The starting design is a 126-residue nanobody directed at a YnfC family lipoprotein from Escherichia coli. It does not sit on the target in any well-defined way: the model cannot place it reliably, so none of its residues can be assigned a partner.

The target sequence, which may be just one domain of the protein, is KLAASPTTKSNDKTLSVSATPSTDPIKKLDYTAVTLLNNQRVGNVKQSCEYDSHANPVDCQLIIVDEGVKPAVERVYTIKNTIDYY

The starting nanobody is EVQLVESGGGLVQAGDSLRLSCTASGRTSLTLAMAWFRQAPGKEREFVSVIRWYTGNTDYADSVRGRFSISADSAKNTVYLQMNSLKPEDTAVYYCAVQRRRTPYSRRPPEAYDHWGQGTQVTVSS

Predicted complex (target, then binder):
């Protein structure tokens, strides 16, 4: 689970990554993040899951968008878990 | 479960404009794209337009490019289709569709979409 990242500055270049976890205590793996280069948005990430009745993630998507190219390019990664409880 | 409700269809004359809306409700998490398809009587359902939910990238069938515009209001889980310069051949039932599962190929085939609306009729008289 990503936590918010600080801004990094060096000379005339500023790279900042800002991660925002979900405020919903059940959605423990959900987050968004934004990447800025010299205050211009160059990328973003969103992770979203569906959670079962035990609050375990069963179907998750991680979406990574590269906004530094036109048109923007997205990459989608998925995980589906089948969980048996005893 | 996701439910899709289309609205905005009607009877218009050639050259007129219409704006269709489609609102998603229920399990709307994990939305990757929303699209419009149409089906004229006796024909197969055909792709009209798609918007990718997170990038805003759009694609259009050649027959509507330049005349139709797709947009989204993600806060309202709603996609719109602005249809300008309507022609009699645009007459069809228009369907909203949502993609929630990754497709390795194109988003033009109907098989790329997991859920469909009930459709709204658009009729363009000459």
């Amino acid at each position: 689970k990503l936590a918010a990242s600080p801004t990094t500055k060096s000379n005339d270049k500023t790279l900042s990554v800002s991660a925002t976890p979900s405020t919903d205590p059940i959605k423990k793996l959900d987050y968004t993040a934004v990447t800025l280069l010299n205050n211009q948005r160059v990328g973003n990430v969103k992770q979203s899951c569906e959670y079962d009745s035990h609050a375990n993630p069963v179907d998750c998507q991680l979406i990574i968008v590269d906004e530094g190219v036109k048109p923007a390019v997205e990459r989608v990664y998925t995980i589906k878990n089948t969980i048996d409880y005893y | 479960e996701v439910q899709l409700v289309e609205s905005g269809g009607g009877l218009v004359q050639a050259g007129d404009s219409l704006r269709l809306s489609c609102t998603a409700s229920g399990r709307t998490s994990l939305t990757l794209a929303m699209a419009w398809f149409r089906q004229a009587p006796g024909k197969e359902r055909e792709f009209v337009s798609v918007i990718r939910w997170y990038t805003g990238n759009t694609d259009y069938a050649d027959s509507v490019r330049g005349r139709f515009s797709i947009s989204a209001d993600s806060a309202k889980n709603t996609v719109y289709l602005q249809m300008n310069s309507l022609k009699p051949e645009d007459t069809a039932v228009y369907y909203c569709a949502v993609q929630r599962r990754r497709t390795p190929y194109s988003r033009r085939p109907p098989e790329a979409y997991d859920h469909w609306g009930q459709g709204t009729q658009v009729t363009v008289s000459s």

Residues are numbered sequentially along each chain, not by an antibody scheme. Every structure and every change in binding described here is computed, not measured. Each variant is built on the best design so far, the reference, and compared with it.

The first variant combines R27->F and L32->I in the binder's CDR1, N57->D in CDR2 and R102->I in CDR3. The predicted effect is reduced engagement of the target. The variant has no reliable placement either, so there are no contacts to explain the drop, and the start remains the reference.

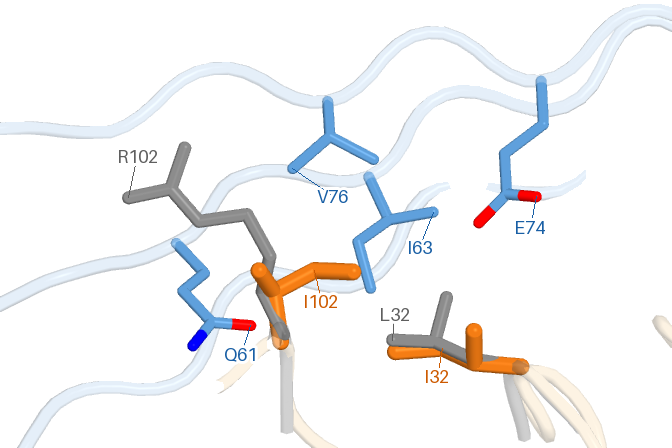
L32->I and R102->I near target Q61, I63, E74 and V76, with the old binder laid onto the new pose, old side chains in gray, new ones in orange and target residues in blue. Throughout, dashed lines are the polar contacts of just the one model drawn; the text goes by what most predictions agree on, which may be fewer bonds.

Next come R100->G and R101->N, at adjacent CDR3 arginines with no known partners. Relative to the reference, the pair is predicted to make a poorer binder, and it is dropped. The loop loses positive charge and probably gains flexibility, but with the complex still undefined we cannot say which replacement matters.

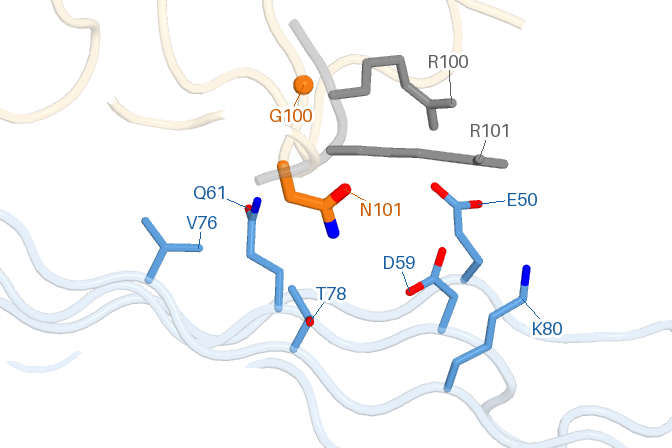
R100->G and R101->N, with target E50, D59, Q61, V76, T78 and K80.

Four changes are then made together, again at residues without assigned contacts: S29->V and L30->N in CDR1, and R52->P and T55->D in CDR2. The computed outcome is a decline in binding. Proline could strain the base of CDR2, but that is a guess from general chemistry, since the binder still finds no settled position.

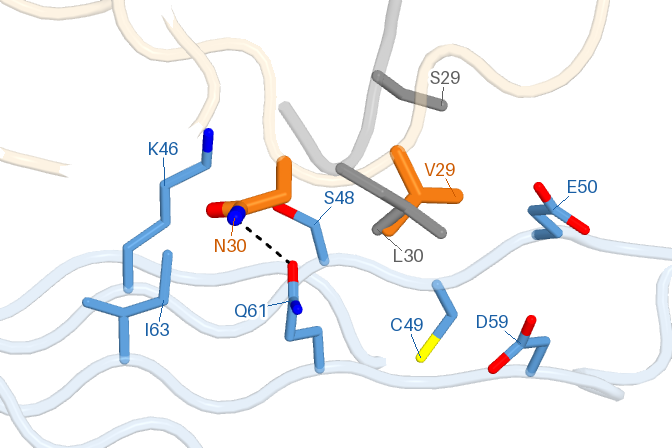
S29->V and L30->N, with target K46, S48, C49, E50, D59, Q61 and I63.

With L30->V and L32->I, two CDR1 leucines become beta-branched residues, and binding is expected to stay level with the reference. Both replacements preserve hydrophobic character, and no dependable interface appears. Neither is kept.

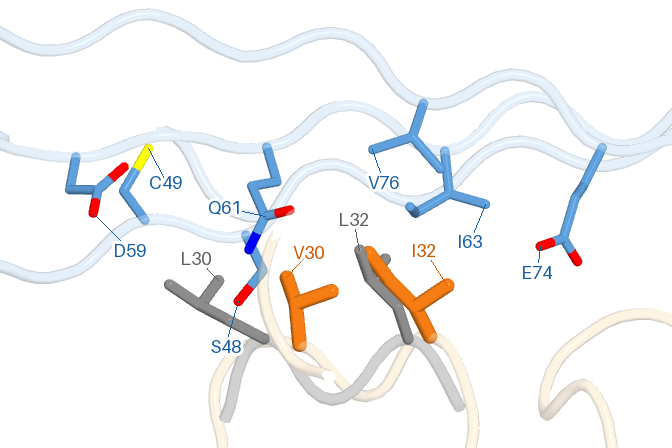
L30->V and L32->I, with target S48, C49, D59, Q61, I63, E74 and V76.

Another variant puts small polar residues in two loops, L30->S in CDR1 and R100->N in CDR3. It is predicted to perform like the reference and is set aside. Its position is just as uncertain, so the tie says little about what either site needs.

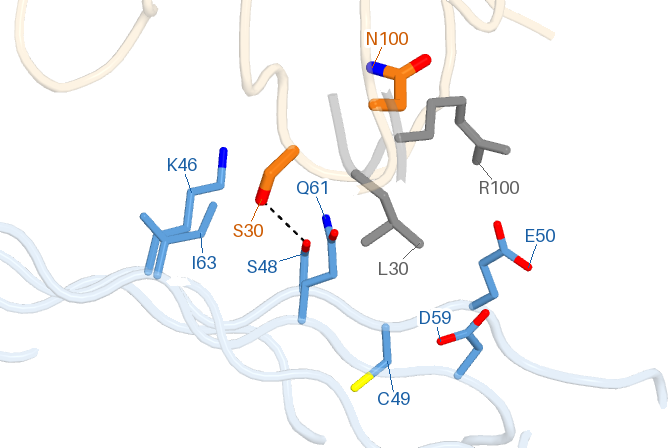
L30->S and R100->N, with target K46, S48, C49, E50, D59, Q61 and I63.

The binder is next altered by R102->Y alone, exchanging a CDR3 charge for an aromatic ring. Its modelled grip stays about as it was. The tyrosine does not give the nanobody a definite place to sit, and the arginine is retained.

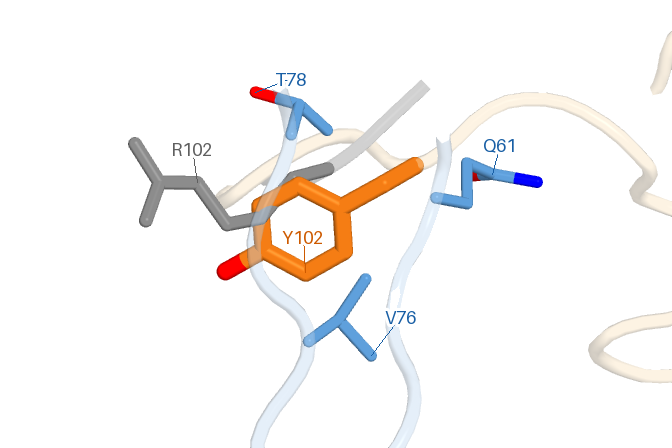
R102->Y, with target Q61, V76 and T78.

S29->Y puts the same ring in CDR1, in place of a small serine with no established partner. Predicted engagement is comparable to the reference. Added bulk here is evidently not enough to define a complex, and the starting design stands.

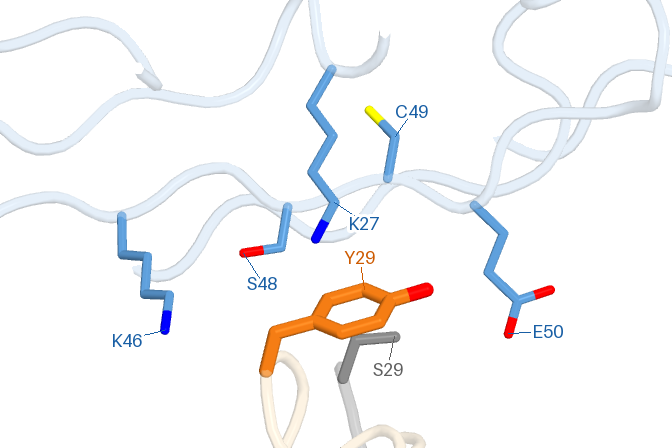
S29->Y, with target K27, K46, S48, C49 and E50.

The same serine and the leucine beside it are then changed by S29->N and L30->H. The pair is predicted to make a better binder, and it becomes the reference. Now there is a pose to read. Binder N29 hydrogen-bonds to target E50, while binder H30 hydrogen-bonds to the backbone of target S48 and lies against target S48, D59 and Q61. This is a polar, acidic patch on the target's strands, and an amide and an imidazole plausibly suit it because both offer directional hydrogen bonds. They arrive together, so neither can take the credit alone.

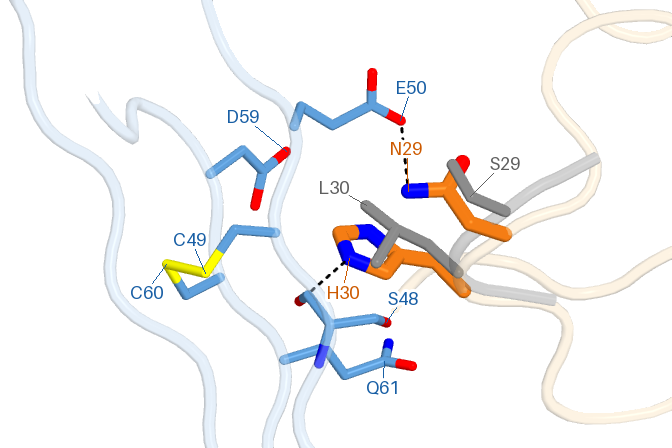
S29->N and L30->H, with target S48, C49, E50, D59, C60 and Q61.

In CDR2, Y54->K replaces a tyrosine that hydrogen-bonds to target K46 and rests against both that lysine and target I63. The computed outcome is a steep decline, and the tyrosine stays. The binder can no longer be placed with any assurance. The likely reason is that a positive charge has been put beside target K46, where a ring had been covering the nonpolar parts of the lysine and isoleucine.

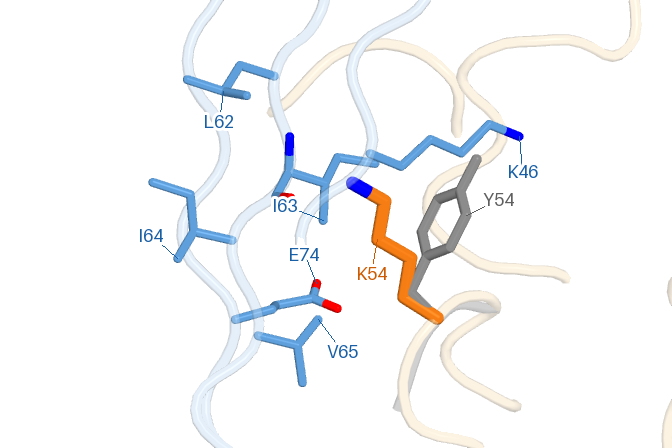
Y54->K, with the variant laid onto the earlier design's pose, near target K46, L62, I63, I64, V65 and E74.

L32->I is now tried by itself, at a CDR1 leucine that contacts target Q61, I63 and V76. Binding is expected to stay level, so the reference is unchanged. Of those partners the isoleucine keeps only target V76, while binder H30 gains a backbone hydrogen bond to target Q61. The small loss and gain may offset each other, and either isomer seems acceptable on this hydrophobic patch.

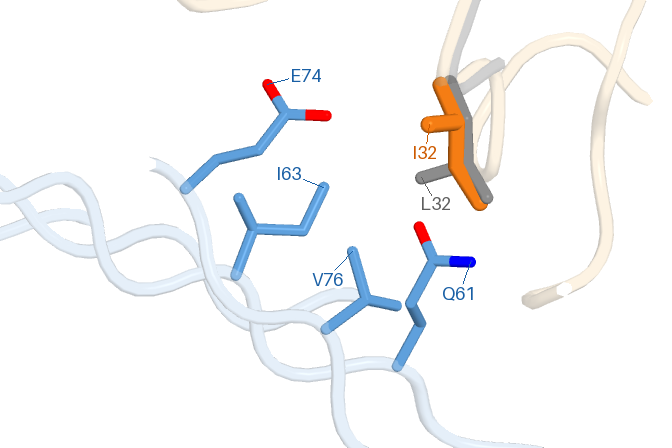
L32->I, with target Q61, I63, E74 and V76.

Y54->E comes with T55->V, changing the tyrosine on target K46 and I63 and the neighboring threonine, which lies against target V65, A72 and E74. The variant is predicted to underperform the reference and is discarded. Once again the pose dissolves. Glutamate might have paired with target K46, but no such pairing is established. Taken with the lysine result, this suggests that binder position 54 needs nonpolar surface more than either charge, although T55->V may share the blame.

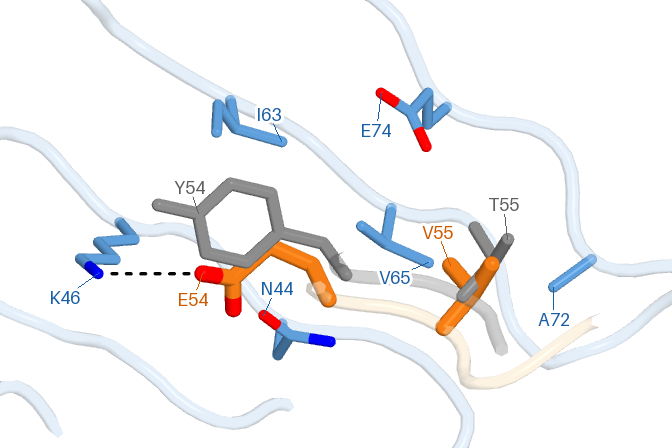
Y54->E and T55->V, with target N44, K46, I63, V65, A72 and E74.

The binder is then altered by H30->S and R52->S. The histidine sits among target S48, D59 and Q61, bonded to the S48 backbone, whereas the CDR2 arginine only grazes target E74. The modelled grip is greatly loosened, and both replacements are rejected. No stable placement survives. Because the histidine has much more contact to lose, its shortening to serine is the likelier cause, but this variant does not separate the two.

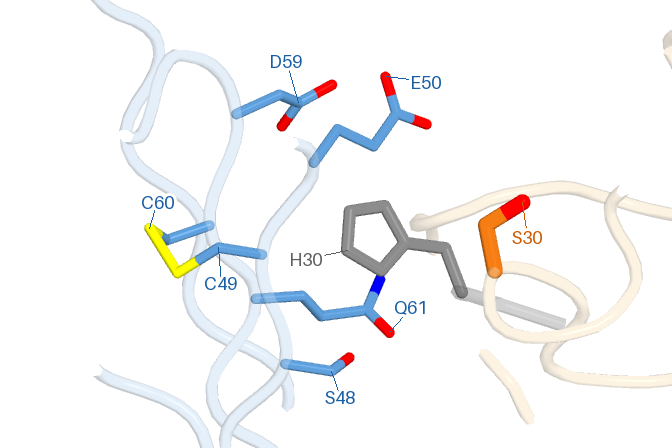
H30->S, with target S48, C49, E50, D59, C60 and Q61.

The next variant combines T31->I and L32->I in CDR1 with R52->H and Y54->V in CDR2. In the reference, T31 has no consistent partner, L32 lies on target Q61, I63 and V76, R52 brushes target E74, and Y54 covers target K46 and I63. Predicted engagement is greatly improved, and all four are carried into the new reference.

The binder shifts on the target. Its I31 makes light contact with target K46 and I63, I32 keeps the leucine's partners, H52 hydrogen-bonds to target E74, and V54 nestles against target N44, K46 and I63. Binder N29 now leans on target E50, and H30 bonds to the backbone of target D59. Binder T55 and N57 both let go of target A72, and T55 gains a backbone hydrogen bond to target R41. Valine shows that position 54 can do without the tyrosine's hydroxyl, and its compact nonpolar shape may let CDR2 settle differently. No single replacement can be credited, though L32->I alone made little difference earlier.

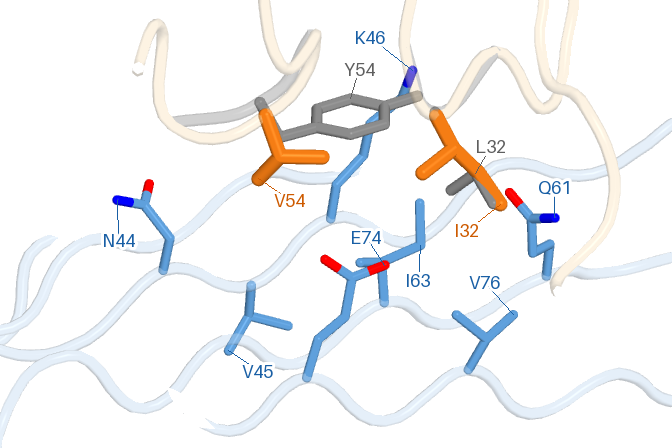
Y54->V and L32->I, with the old binder laid onto the new pose, near target N44, V45, K46, Q61, I63, E74 and V76.

I31->F and I32->V, at the two isoleucines over target I63, are then tried with R100->S and R107->Y in CDR3. Binder R100 forms a salt bridge with target E50 and a backbone hydrogen bond to target Q61, and R107 forms a salt bridge with target E74. The set is predicted to make a poorer binder and is not kept. F31 and V32 only skim target Q61 and I63, with V32 also just reaching target V76. S100 retains the backbone bond, Y107 hydrogen-bonds to target E74, and binder N29 gains a backbone bond to target S48, but both salt bridges are gone. Thinner packing at position 32 and the lost charge pairs are all plausible contributors.

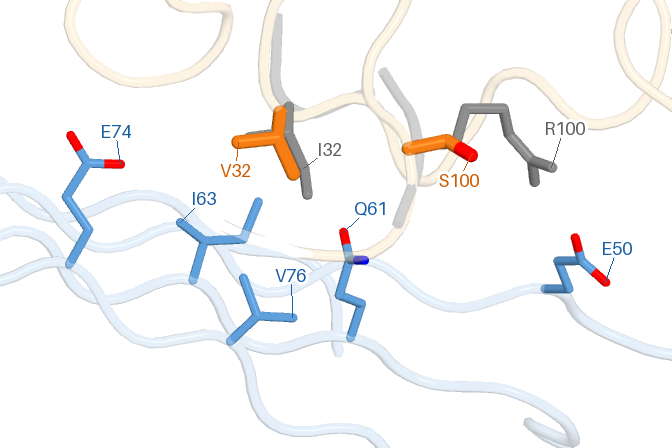
I32->V and R100->S, with target E50, Q61, I63, E74 and V76.

A single change is made at that same CDR3 arginine, R100->G, removing the side chain that pairs with target E50. The computed outcome is an improvement, and this becomes the reference. The backbone hydrogen bond to target Q61 survives, and CDR1 rearranges. Binder N29 gains contact with target S48 and C49 and a hydrogen bond to the backbone of target D59, while binder H30 gives up that bond and its contacts with target S48 and C60. The salt bridge is apparently dispensable, and removing the arginine may leave CDR1 room to seat itself. The same glycine fared worse in the starting design alongside R101->N, so its benefit probably depends on its surroundings.

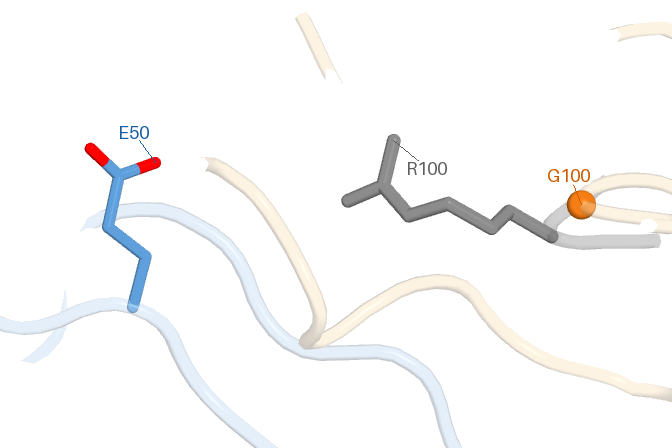
R100->G, with target E50.

N29->K replaces the asparagine that fits against target S48, C49 and E50 and bonds to the backbone of target D59. Binding is expected to fall sharply, so the asparagine stays. The lysine does form salt bridges with target E50 and D59, plus a backbone hydrogen bond to target S48, and binder T103 picks up contact with target E74. However, binder H30 loses its hydrogen bond to target Q61, and binder R102 leaves target V76. The long side chain probably unsettles its neighbors, and exposed salt bridges often give little in return, though the contacts only partly explain so large a drop.

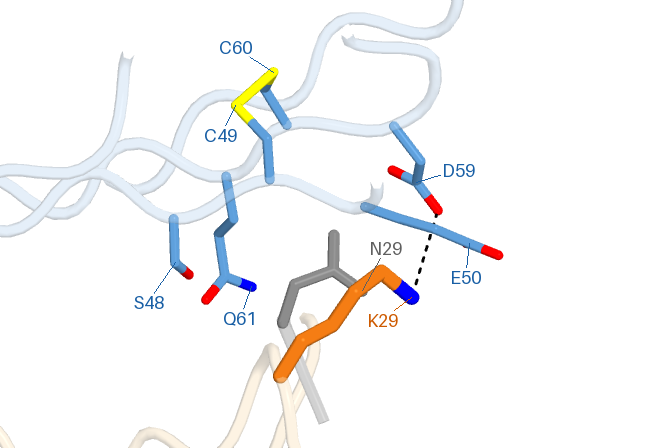
N29->K, with target S48, C49, E50, D59, C60 and Q61.

The best design overall is therefore the R100->G variant, which also carries S29->N, L30->H, T31->I, L32->I, R52->H and Y54->V. It is predicted to bind far better than the start, with moderate confidence in the modelled interface.

Its sequence is EVQLVESGGGLVQAGDSLRLSCTASGRTNHIIAMAWFRQAPGKEREFVSVIHWVTGNTDYADSVRGRFSISADSAKNTVYLQMNSLKPEDTAVYYCAVQGRRTPYSRRPPEAYDHWGQGTQVTVSS

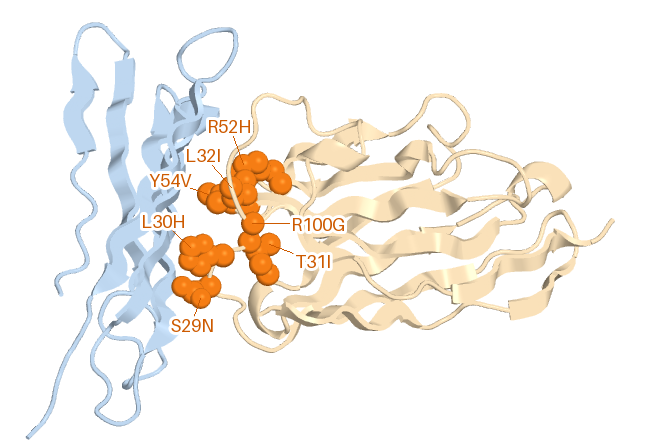
The whole final complex, with the target in pale blue, the binder in pale orange and the side chains that differ from the start as orange spheres.

What the predictions favor is a binder that lies across the target's strands and matches their polar and nonpolar patches. Around target S48, E50, D59 and Q61, they favor neutral hydrogen-bonding side chains of moderate size, asparagine at binder position 29 and histidine at 30. Binder R27 supplies the charge pairing with target E50 and D59, and position 100 does best as glycine, holding target Q61 through its backbone. Over target I63 and V76, binder position 32 suits leucine or isoleucine, with R102 also resting on target V76. Binder position 54 suits an uncharged residue with nonpolar surface, valine in the best design, against target N44, V45, K46 and I63. Target E74 is held by binder H52 and R107, while binder T55 and N57 bond to target R41, and N57 also reaches target E67.

The predictions argue against lysine at binder position 29 and a charge at 54. Less directly, since these changes came in combinations, they argue against shrinking H30 or I32 and giving up R107. Above all, they discourage adding a salt bridge for its own sake, since here the fit of the neighboring residues appears to count for more.